A β-strand on a protein's surface poses a double chemical problem. Its exposed backbone groups must trade water for well-aligned hydrogen bonds, while the side chains around them, some polar and some greasy, need a matching cover. Here a nanobody faced such a site on a DUF2249 domain-containing protein from Myxococcia. Every structure and outcome below was computed, and none was confirmed by experiment.

Target sequence: MELDIRIVPPREKHPAIFRTFDALGAGEAFTLINDHDPFPLRRQFEATRPGQFQWTYVEVGPVVWRVLIAKSAA

Starting nanobody: QVQLQESGGGLVQAGGSLRLSCAASGGTSSINVMGWFRQAPGKEREFVAASFWRVGFTYYADSVRGRFTISRDNAKNTVYLEMNSLKPEDTAVYYCAATTSRYIRSLSAESFDFWGQGTQVTVSS

The predicted pose of the binder on its target:
């Protein structure tokens, strides 16, 4: 499953990302697609959902950034 | 301490298939990602495939997508790499690798903490 936030209005990016993550079952994942390094988003995940996710850069720019964001299995 | 052991390498003709195995032992409950890298003569180790052990997900390098399949046997703490439609450019030493990290900055060798000894795969034309 992919979530391409390049086409999402700025105010809606954060809500869309966290809704997508919160709707995942344990052991499920989505790929976030962005036009720049989403490092600030990772810090938000660390602050609000510590220990509940895995974050893996699978494409690292410079034009397209892809991050696999997974919900930890219990 | 996590220990990894590969097997299954060998010589095969182009278009053929091989299956690699990697058995993990030691603190295997802490592994988050386990996968395969390869290194051809004169080149750096490059990512091939990964199995995300705590999630039901696999990921492949573009050069092998559709030809290679990574799989896992939970009962044996073993991952496999089924390599099909092999090409001479797949010739390399294949390494099993693992990490306990939940944060992976790239699918590159520096992100993985534990390594096997390597197994040679040679694809002849």
């Amino acid at each position: 499953m992919e979530l391409d936030i390049r086409i999402v209005p700025p105010r809606e990016k954060h809500p869309a990302i966290f809704r997508t993550f919160d709707a995942l079952g344990a052991g499920e994942a989505f790929t976030l697609i962005n036009d720049h390094d989403p490092f600030p988003l990772r810090r938000q995940f660390e602050a609000t959902r510590p220990g509940q996710f895995q974050w893996t850069y699978v494409e690292v720019g410079p034009v397209v950034w892809r991050v696999l964001i997974a919900k930890s299995a219990a | 301490q996590v220990q990894l052991q590969e097997s299954g390498g060998g010589l095969v003709q182009a278009g053929g298939s091989l299956r690699l195995s990697c058995a993990a032992s030691g603190g295997t409950s802490s592994i988050n990602v386990m996968g395969w890298f390869r290194q051809a003569p004169g080149k750096e180790r490059e990512f091939v495939a990964a199995s995300f052990w705590r999630v039901g997900f696999t990921y492949y390098a573009d050069s092998v997508r559709g030809r290679f399949t990574i799989s896992r046997d939970n009962a044996k703490n073993t991952v496999y790499l089924e390599m099909n439609s092999l090409k001479p450019e797949d010739t390399a030493v294949y390494y099993c690798a693992a990490t306990t990290s939940r944060y992976i900055r790239s699918l590159s060798a520096e992100s993985f903490d534990f390594w096997g000894q390597g197994t040679q795969v040679t694809v002849s034309s």

Numbering runs sequentially along each chain, not by an antibody scheme, and replacements were always in the nanobody. At the start, Arg102 and Ile104 of its CDR3 loop paired backbone to backbone with the target's Trp55 and Tyr57, while Tyr103 lay against the target's Arg42, Trp55 and Tyr57. CDR2 covered the target's Gly27, Thr56, Val58, Leu68 and Ala70. Each candidate was made from the incumbent, the best design so far, and compared with it.

The first candidate had asparagine in place of Arg54 and lysine in place of Ser101. It was predicted to bind more tightly and became the incumbent. In CDR2, Arg54 had only grazed the target's Gly27, and asparagine grazed both that residue and the target's Gln54. Position 101 had no steady contact before or after, and the binder's Val55 left the target's Ala70. These contacts did not explain the gain.

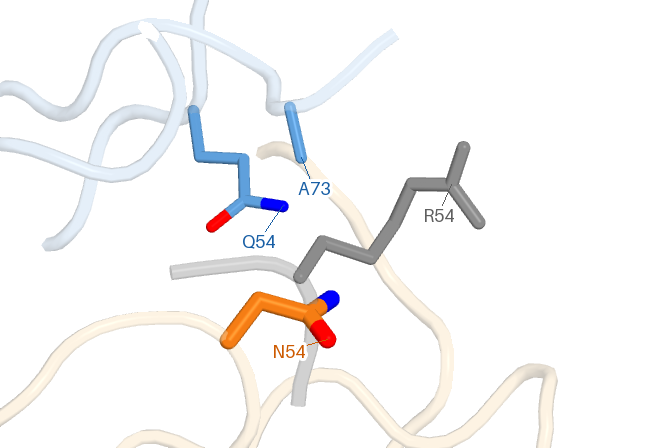
Asparagine in place of Arg54 near the target's Gln54 and Ala73, with the old side chain gray, the new one orange and target residues blue. These views use one predicted model apiece and draw its polar contacts as dashes; only those that persist from model to model count as bonds in the text.

Arginine in place of Tyr59, phenylalanine in place of Ile104 and alanine in place of Arg105 scored far below the incumbent, with no reliable pose. Tyr59 had covered the target's Val58, and Ile104 had rested on the target's Thr56. A charge beside valine, or the loss of a strand-favoring branched residue, may have disturbed the pairing.

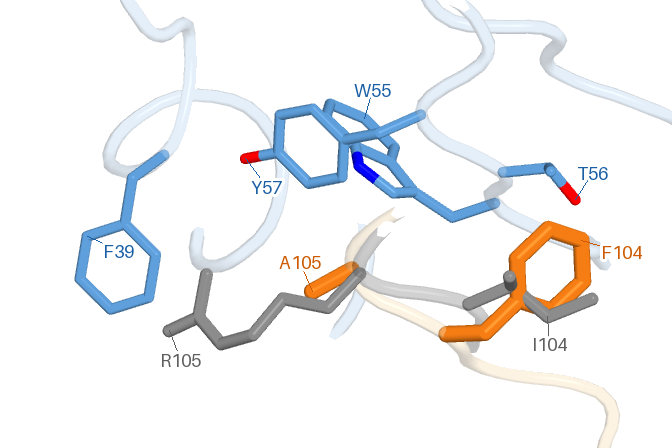
Phenylalanine in place of Ile104 and alanine in place of Arg105, overlaid on the earlier pose by the target's Phe39, Trp55, Thr56 and Tyr57.

The next candidate carried leucine in place of Asn32, tryptophan in place of Phe52 and leucine in place of Ser106. It scored above the incumbent, and all three were kept. In CDR1, position 32 traded a hydrogen bond to the target's Gln54 for packing against it, while Trp52 covered the same target residues as before, Thr56 and Leu68. Where serine had hardly reached the target, Leu106 lay on its Thr56 and Val58 and bonded to the backbone of its Tyr57. The binder's Tyr103 shifted from the target's Tyr57 toward Glu46 and Phe53, and Val55 regained the target's Ala70. Longer strand pairing under a nonpolar cover plausibly helped, though no replacement was tested alone.

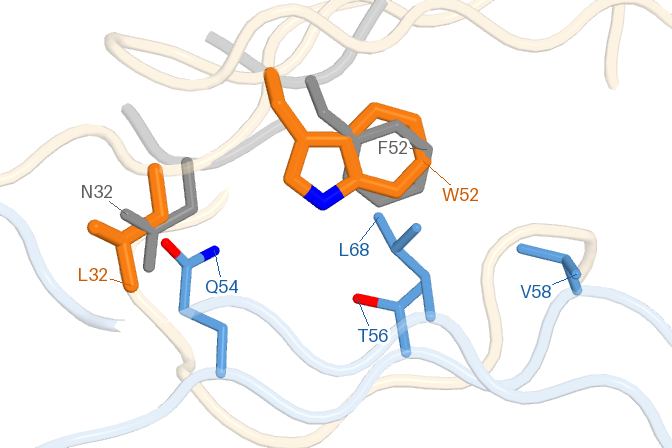
Tryptophan in place of Phe52 and leucine in place of Asn32, with the target's Gln54, Thr56, Val58 and Leu68.

With arginine in place of Trp52, valine in place of Tyr103 and serine in place of Ile104, predicted binding was far weaker and no dependable complex emerged. Two broad rings and the side chain over the target's Thr56 went at once, probably leaving too little nonpolar surface around the paired strands.

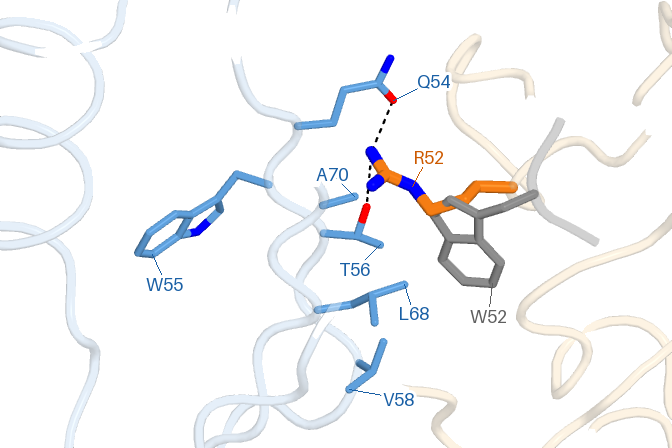
Arginine in place of Trp52, facing the target's Gln54, Trp55, Thr56, Val58, Leu68 and Ala70.

Proline in place of Leu32, lysine in place of Trp52 and alanine in place of Arg102 scored far below the incumbent, leaving the pose uncertain. Alanine could in principle have kept Arg102's backbone bond to the target's Trp55. Lysine, however, was a poor chemical match for the target's Leu68, and proline may have distorted CDR1.

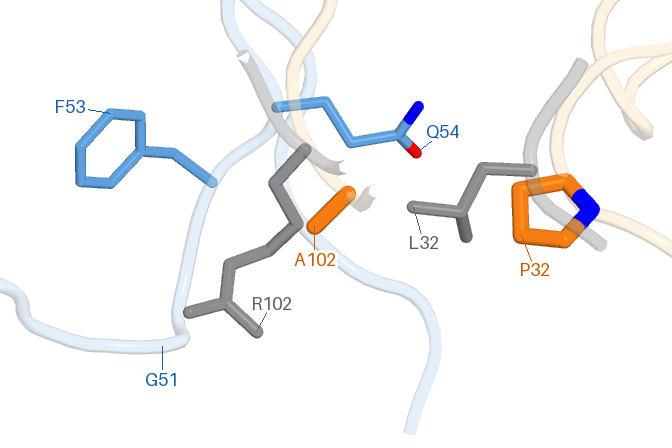
Alanine in place of Arg102 and proline in place of Leu32, overlaid on the earlier pose near the target's Gly51, Phe53 and Gln54.

A candidate with phenylalanine in place of Asn54 and leucine in place of Ile104 was predicted to bind far more weakly. Yet Phe54 still skimmed the target's Gly27, and Leu104 kept isoleucine's backbone bonds and its contact with the target's Thr56. The contacts gave little explanation, although leucine's lower preference for strands may have mattered.

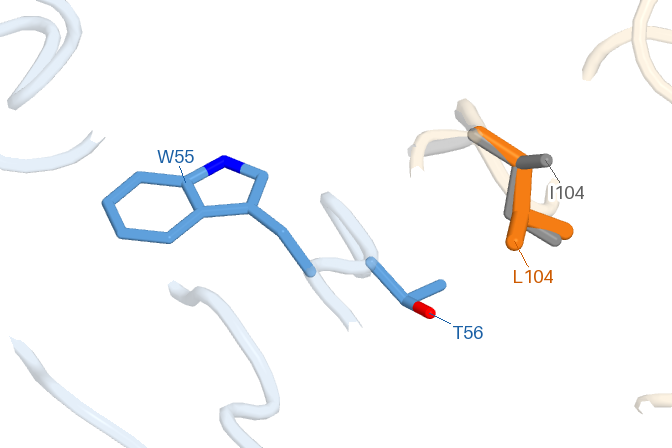
Leucine in place of Ile104, beside the target's Trp55 and Thr56.

Tyrosine in place of Leu32, leucine in place of Asn54 and glycine in place of Arg105 scored far below the incumbent, without a settled pose. Leu32 had packed against the target's Gln54, and Arg105 by now lay on the target's Tyr57. Glycine removed that side chain and may have loosened the loop just where it paired.

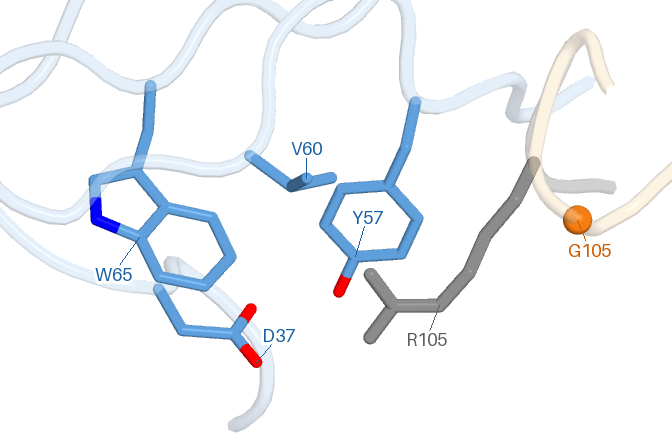
Glycine in place of Arg105, near the target's Asp37, Tyr57, Val60 and Trp65.

Next came arginine in place of Leu32, tyrosine in place of Ile104 and phenylalanine in place of Leu106. Predicted binding fell steeply, and the nanobody could not be placed reliably. Ile104 and Leu106 had shared the target's Thr56, so two rings there may have crowded each other and held the backbones apart.

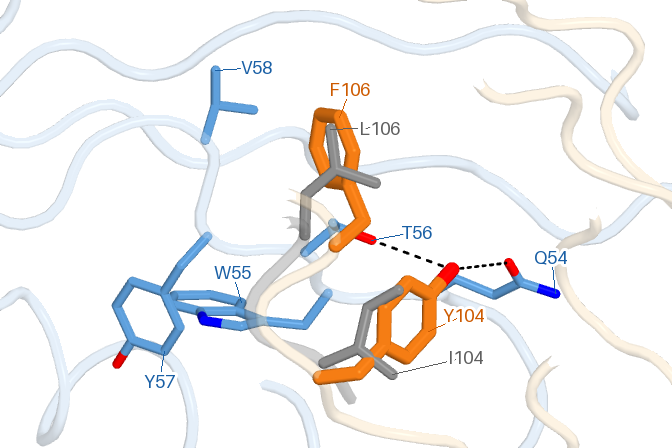
Tyrosine in place of Ile104 and phenylalanine in place of Leu106, along the target's strand from Gln54 to Val58.

Asparagine in place of Leu32, with tyrosine in place of Trp52, scored far below the incumbent and gave no trustworthy pose. The starting design had docked with Asn32 and Phe52, so the size of the loss was hard to explain. Tyrosine's hydroxyl may have sat badly near the target's Leu68.

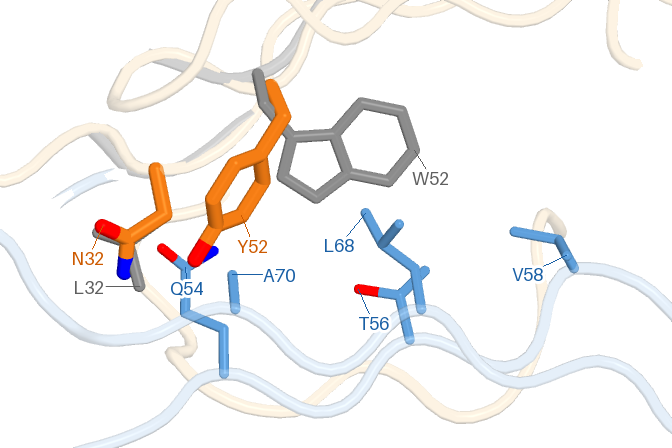
Tyrosine in place of Trp52 and asparagine in place of Leu32, overlaid on the earlier pose with the target's Gln54, Thr56, Val58, Leu68 and Ala70.

The candidate bearing serine in place of Leu32, lysine in place of Leu106 and tyrosine in place of Phe112 was predicted to bind far more weakly, in no well-defined orientation. Phe112 had made no lasting contact. The likelier costs were lost packing on the target's Gln54 and a charge brought toward its Val58.

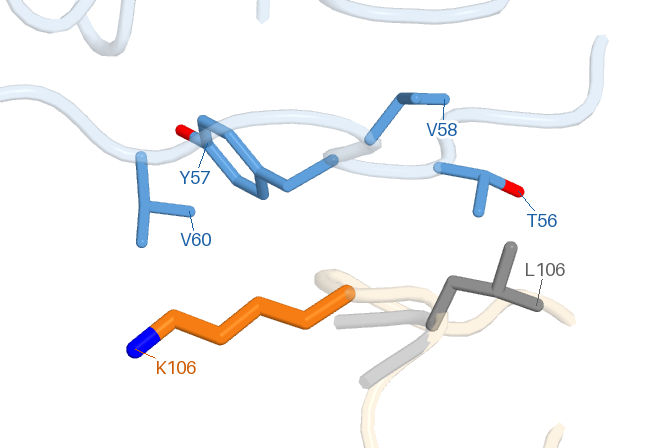
Lysine in place of Leu106, with the target's Thr56, Tyr57, Val58 and Val60.

Asparagine in place of Leu32, isoleucine in place of Val33 and arginine in place of Asn54 scored far below the incumbent, and the pose was unresolved. Two of these restored starting residues, undoing parts of earlier gains, while Val33 had only brushed the target's Gln54. Contacts alone did not account for so large a drop.

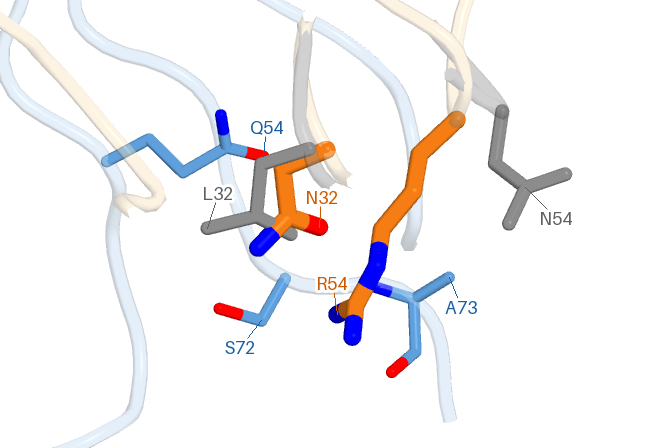
Arginine in place of Asn54 and asparagine in place of Leu32, overlaid on the earlier pose near the target's Gln54, Ser72 and Ala73.

With phenylalanine in place of Leu32 and arginine in place of Leu107, the candidate was predicted to bind more tightly and took over as incumbent. Phe32 packed on the target's Gln54, as leucine had, and position 107 remained at the fringe of the target's Val58. The binder's Lys101 gained a backbone hydrogen bond to that glutamine, Arg102 bonded to the backbone of the target's Phe53, and Trp52 reached the target's Val58, although Val55 left the target's Ala70. A flat ring against the glutamine may have helped seat the neighboring loops.

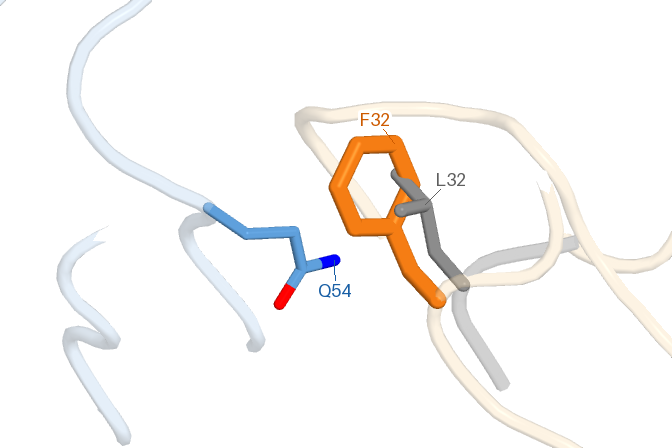
Phenylalanine in place of Leu32, beside the target's Gln54.

Asparagine in place of Phe57, arginine in place of Lys101 and isoleucine in place of Arg105 scored above the incumbent and were carried forward. Each kept its predecessor's target partner: Leu68, Gln54 and Tyr57, respectively. The binder's Val55 gained the target's Ala29, and Arg102 added a hydrogen bond to the backbone of the target's Gly51. Isoleucine favors strands and may have stiffened the pairing segment, but its contribution was not isolated.

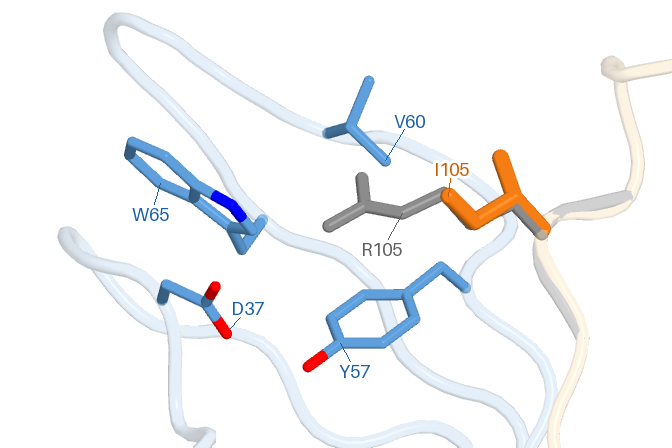
Isoleucine in place of Arg105, among the target's Asp37, Tyr57, Val60 and Trp65.

Leucine in place of Trp52, phenylalanine in place of Tyr59 and valine in place of Leu106 gave far weaker predicted binding. Trp52 had hydrogen-bonded to the target's Thr56 and spanned Thr56, Val58 and Leu68, whereas leucine held only Leu68. Phe59 still covered the target's Val58 but lacked tyrosine's hydrogen bond to its backbone. Val106 stayed paired yet fell short of that valine, and the binder's Arg101 lost its bond to the target's Gln54. Reach and polar groups both appeared to matter, even among similar side chains.

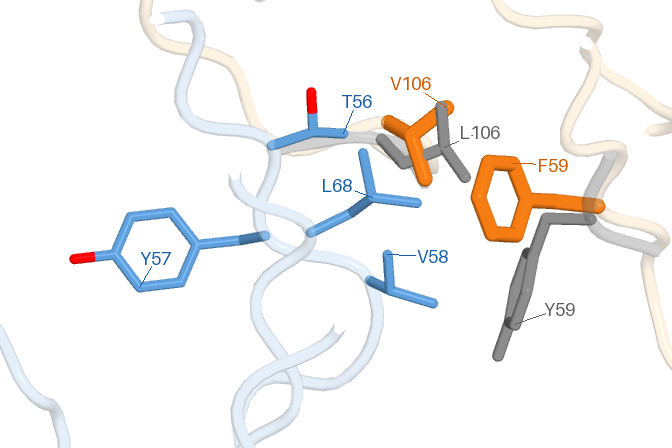
Valine in place of Leu106 and phenylalanine in place of Tyr59, with the target's Thr56, Tyr57, Val58 and Leu68.

Another candidate had aspartate in place of Asn57 and threonine in place of Tyr103, and scored far below the incumbent. Asp57 drew back from the target's Leu68, as a charge beside a hydrocarbon might. Thr103 kept the target's Arg42 and Trp55 but no longer reached Glu46 or Phe53. The binder's Arg101 and Arg102 lost their bonds to the target's Gln54 and Phe53, suggesting that this end of the loop had loosened.

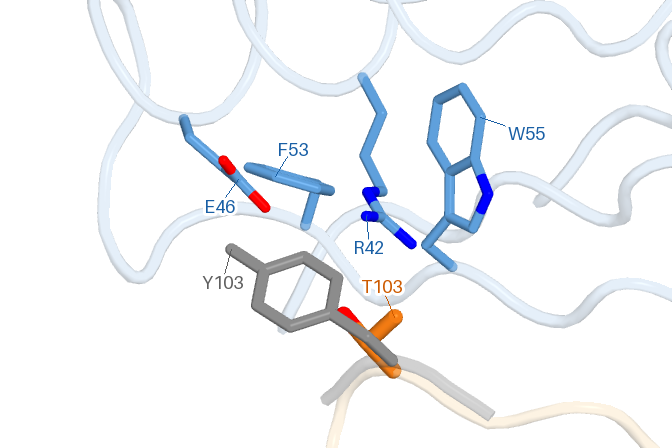
Threonine in place of Tyr103, with the target's Arg42, Glu46, Phe53 and Trp55.

Phenylalanine in place of Tyr59, serine in place of Arg101 and arginine in place of Tyr103 were together predicted to bind far more weakly, with no credible pose. The hydroxyl of Tyr59 was again gone, and Arg103 would have brought a positive charge near the target's Arg42 while giving up the ring against its Phe53 and Trp55.

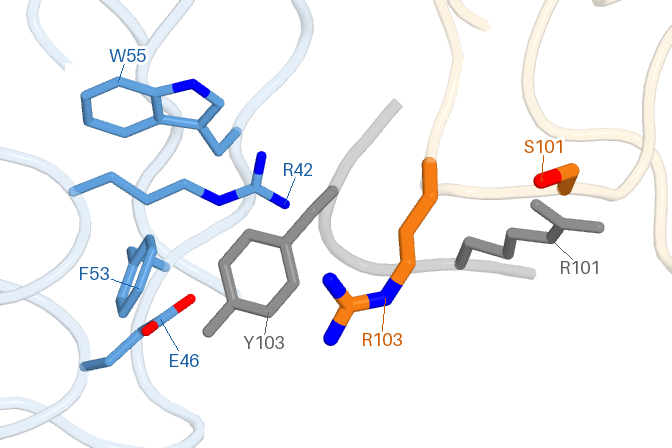
Arginine in place of Tyr103 and serine in place of Arg101, with the target's Arg42, Glu46, Phe53 and Trp55.

With leucine in place of Val55 and arginine in place of Leu106, the candidate scored far below the incumbent and did not dock convincingly. Val55 had fitted against the target's Gly27, Glu28 and Ala29, where a longer side chain may have lacked room. Arginine, like lysine earlier, seemed ill suited to covering the target's Val58.

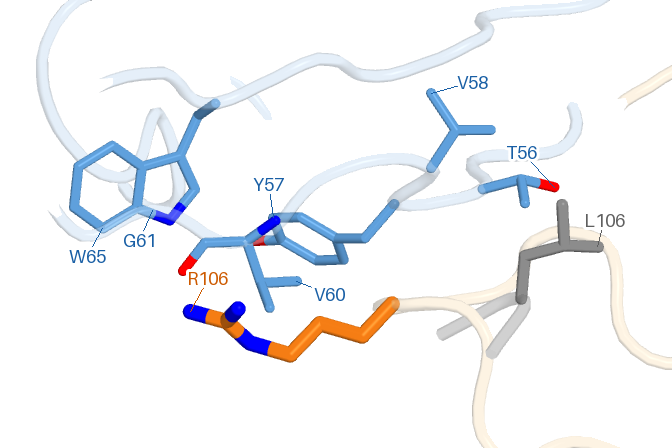
Arginine in place of Leu106, overlaid on the earlier pose near the target's Thr56, Tyr57, Val58, Val60, Gly61 and Trp65.

Valine in place of Arg102, glutamine in place of Ile105 and tryptophan in place of Leu106 sharply weakened predicted binding and left the pose in doubt. Arg102 had been hydrogen-bonding to the target's Ser72 and to the backbone of its Gly51 and Phe53, which valine's side chain could not do. The other replacements put a polar group by the target's Tyr57 and a bulky ring over its Thr56.

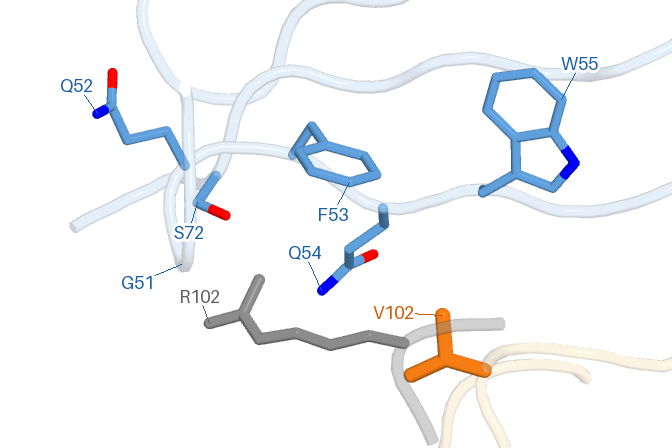
Valine in place of Arg102, with the target's Gly51, Gln52, Phe53, Gln54, Trp55 and Ser72.

Leucine in place of Arg102 and serine in place of Leu106 scored far below the incumbent, with no stable placement. Ser106 had allowed a pose in the starting design, which cast suspicion on the loss of arginine's hydrogen bonds, though the cover over the target's Thr56 and Val58 went too.

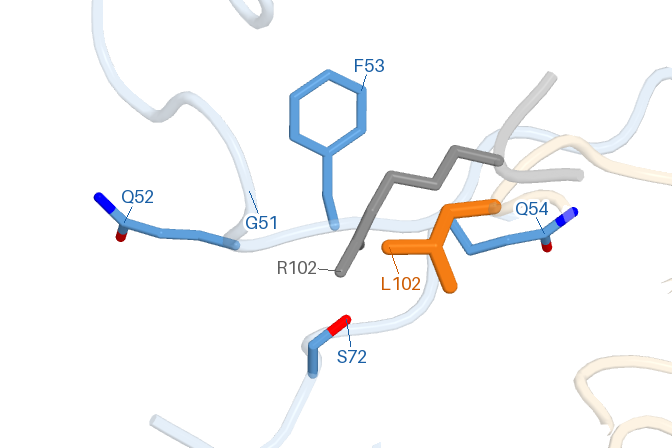
Leucine in place of Arg102, overlaid on the earlier pose by the target's Gly51, Gln52, Phe53, Gln54 and Ser72.

The best design was therefore the incumbent that carried Phe32, Trp52, Asn54, Asn57, Arg101, Ile105, Leu106 and Arg107 as its replacements. It was predicted to bind far more tightly than the starting nanobody, with a confidently modelled interface.

Final nanobody: QVQLQESGGGLVQAGGSLRLSCAASGGTSSIFVMGWFRQAPGKEREFVAASWWNVGNTYYADSVRGRFTISRDNAKNTVYLEMNSLKPEDTAVYYCAATTRRYIILRSAESFDFWGQGTQVTVSS

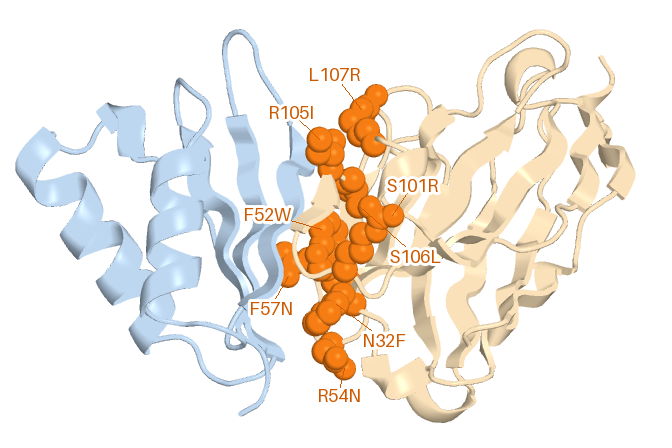
The whole final complex, with the target pale blue, the binder pale orange and side chains that differ from the start as orange spheres.

Because replacements came in groups, the preferences at single positions remained inferences. The predictions favored a CDR3 paired with the target's Trp55 and Tyr57 through the backbone of positions 102, 104 and 106. Along it, they favored arginine at 102 to donate hydrogen bonds around the target's Gly51 and Phe53, tyrosine at 103 to bridge the target's helix and strand, and isoleucine, isoleucine and leucine at 104 to 106 to cover the target's Thr56, Tyr57 and Val58. In the other loops, they favored Trp52 and Tyr59, rings that both packed and hydrogen-bonded, along with compact Val55 against the target's Gly27 to Ala29 and Phe32 on its Gln54. They disfavored designs with charges over the target's Val58 or Leu68, rings at 104 or 106, smaller side chains at 52 or 103, or a nonpolar residue at 102.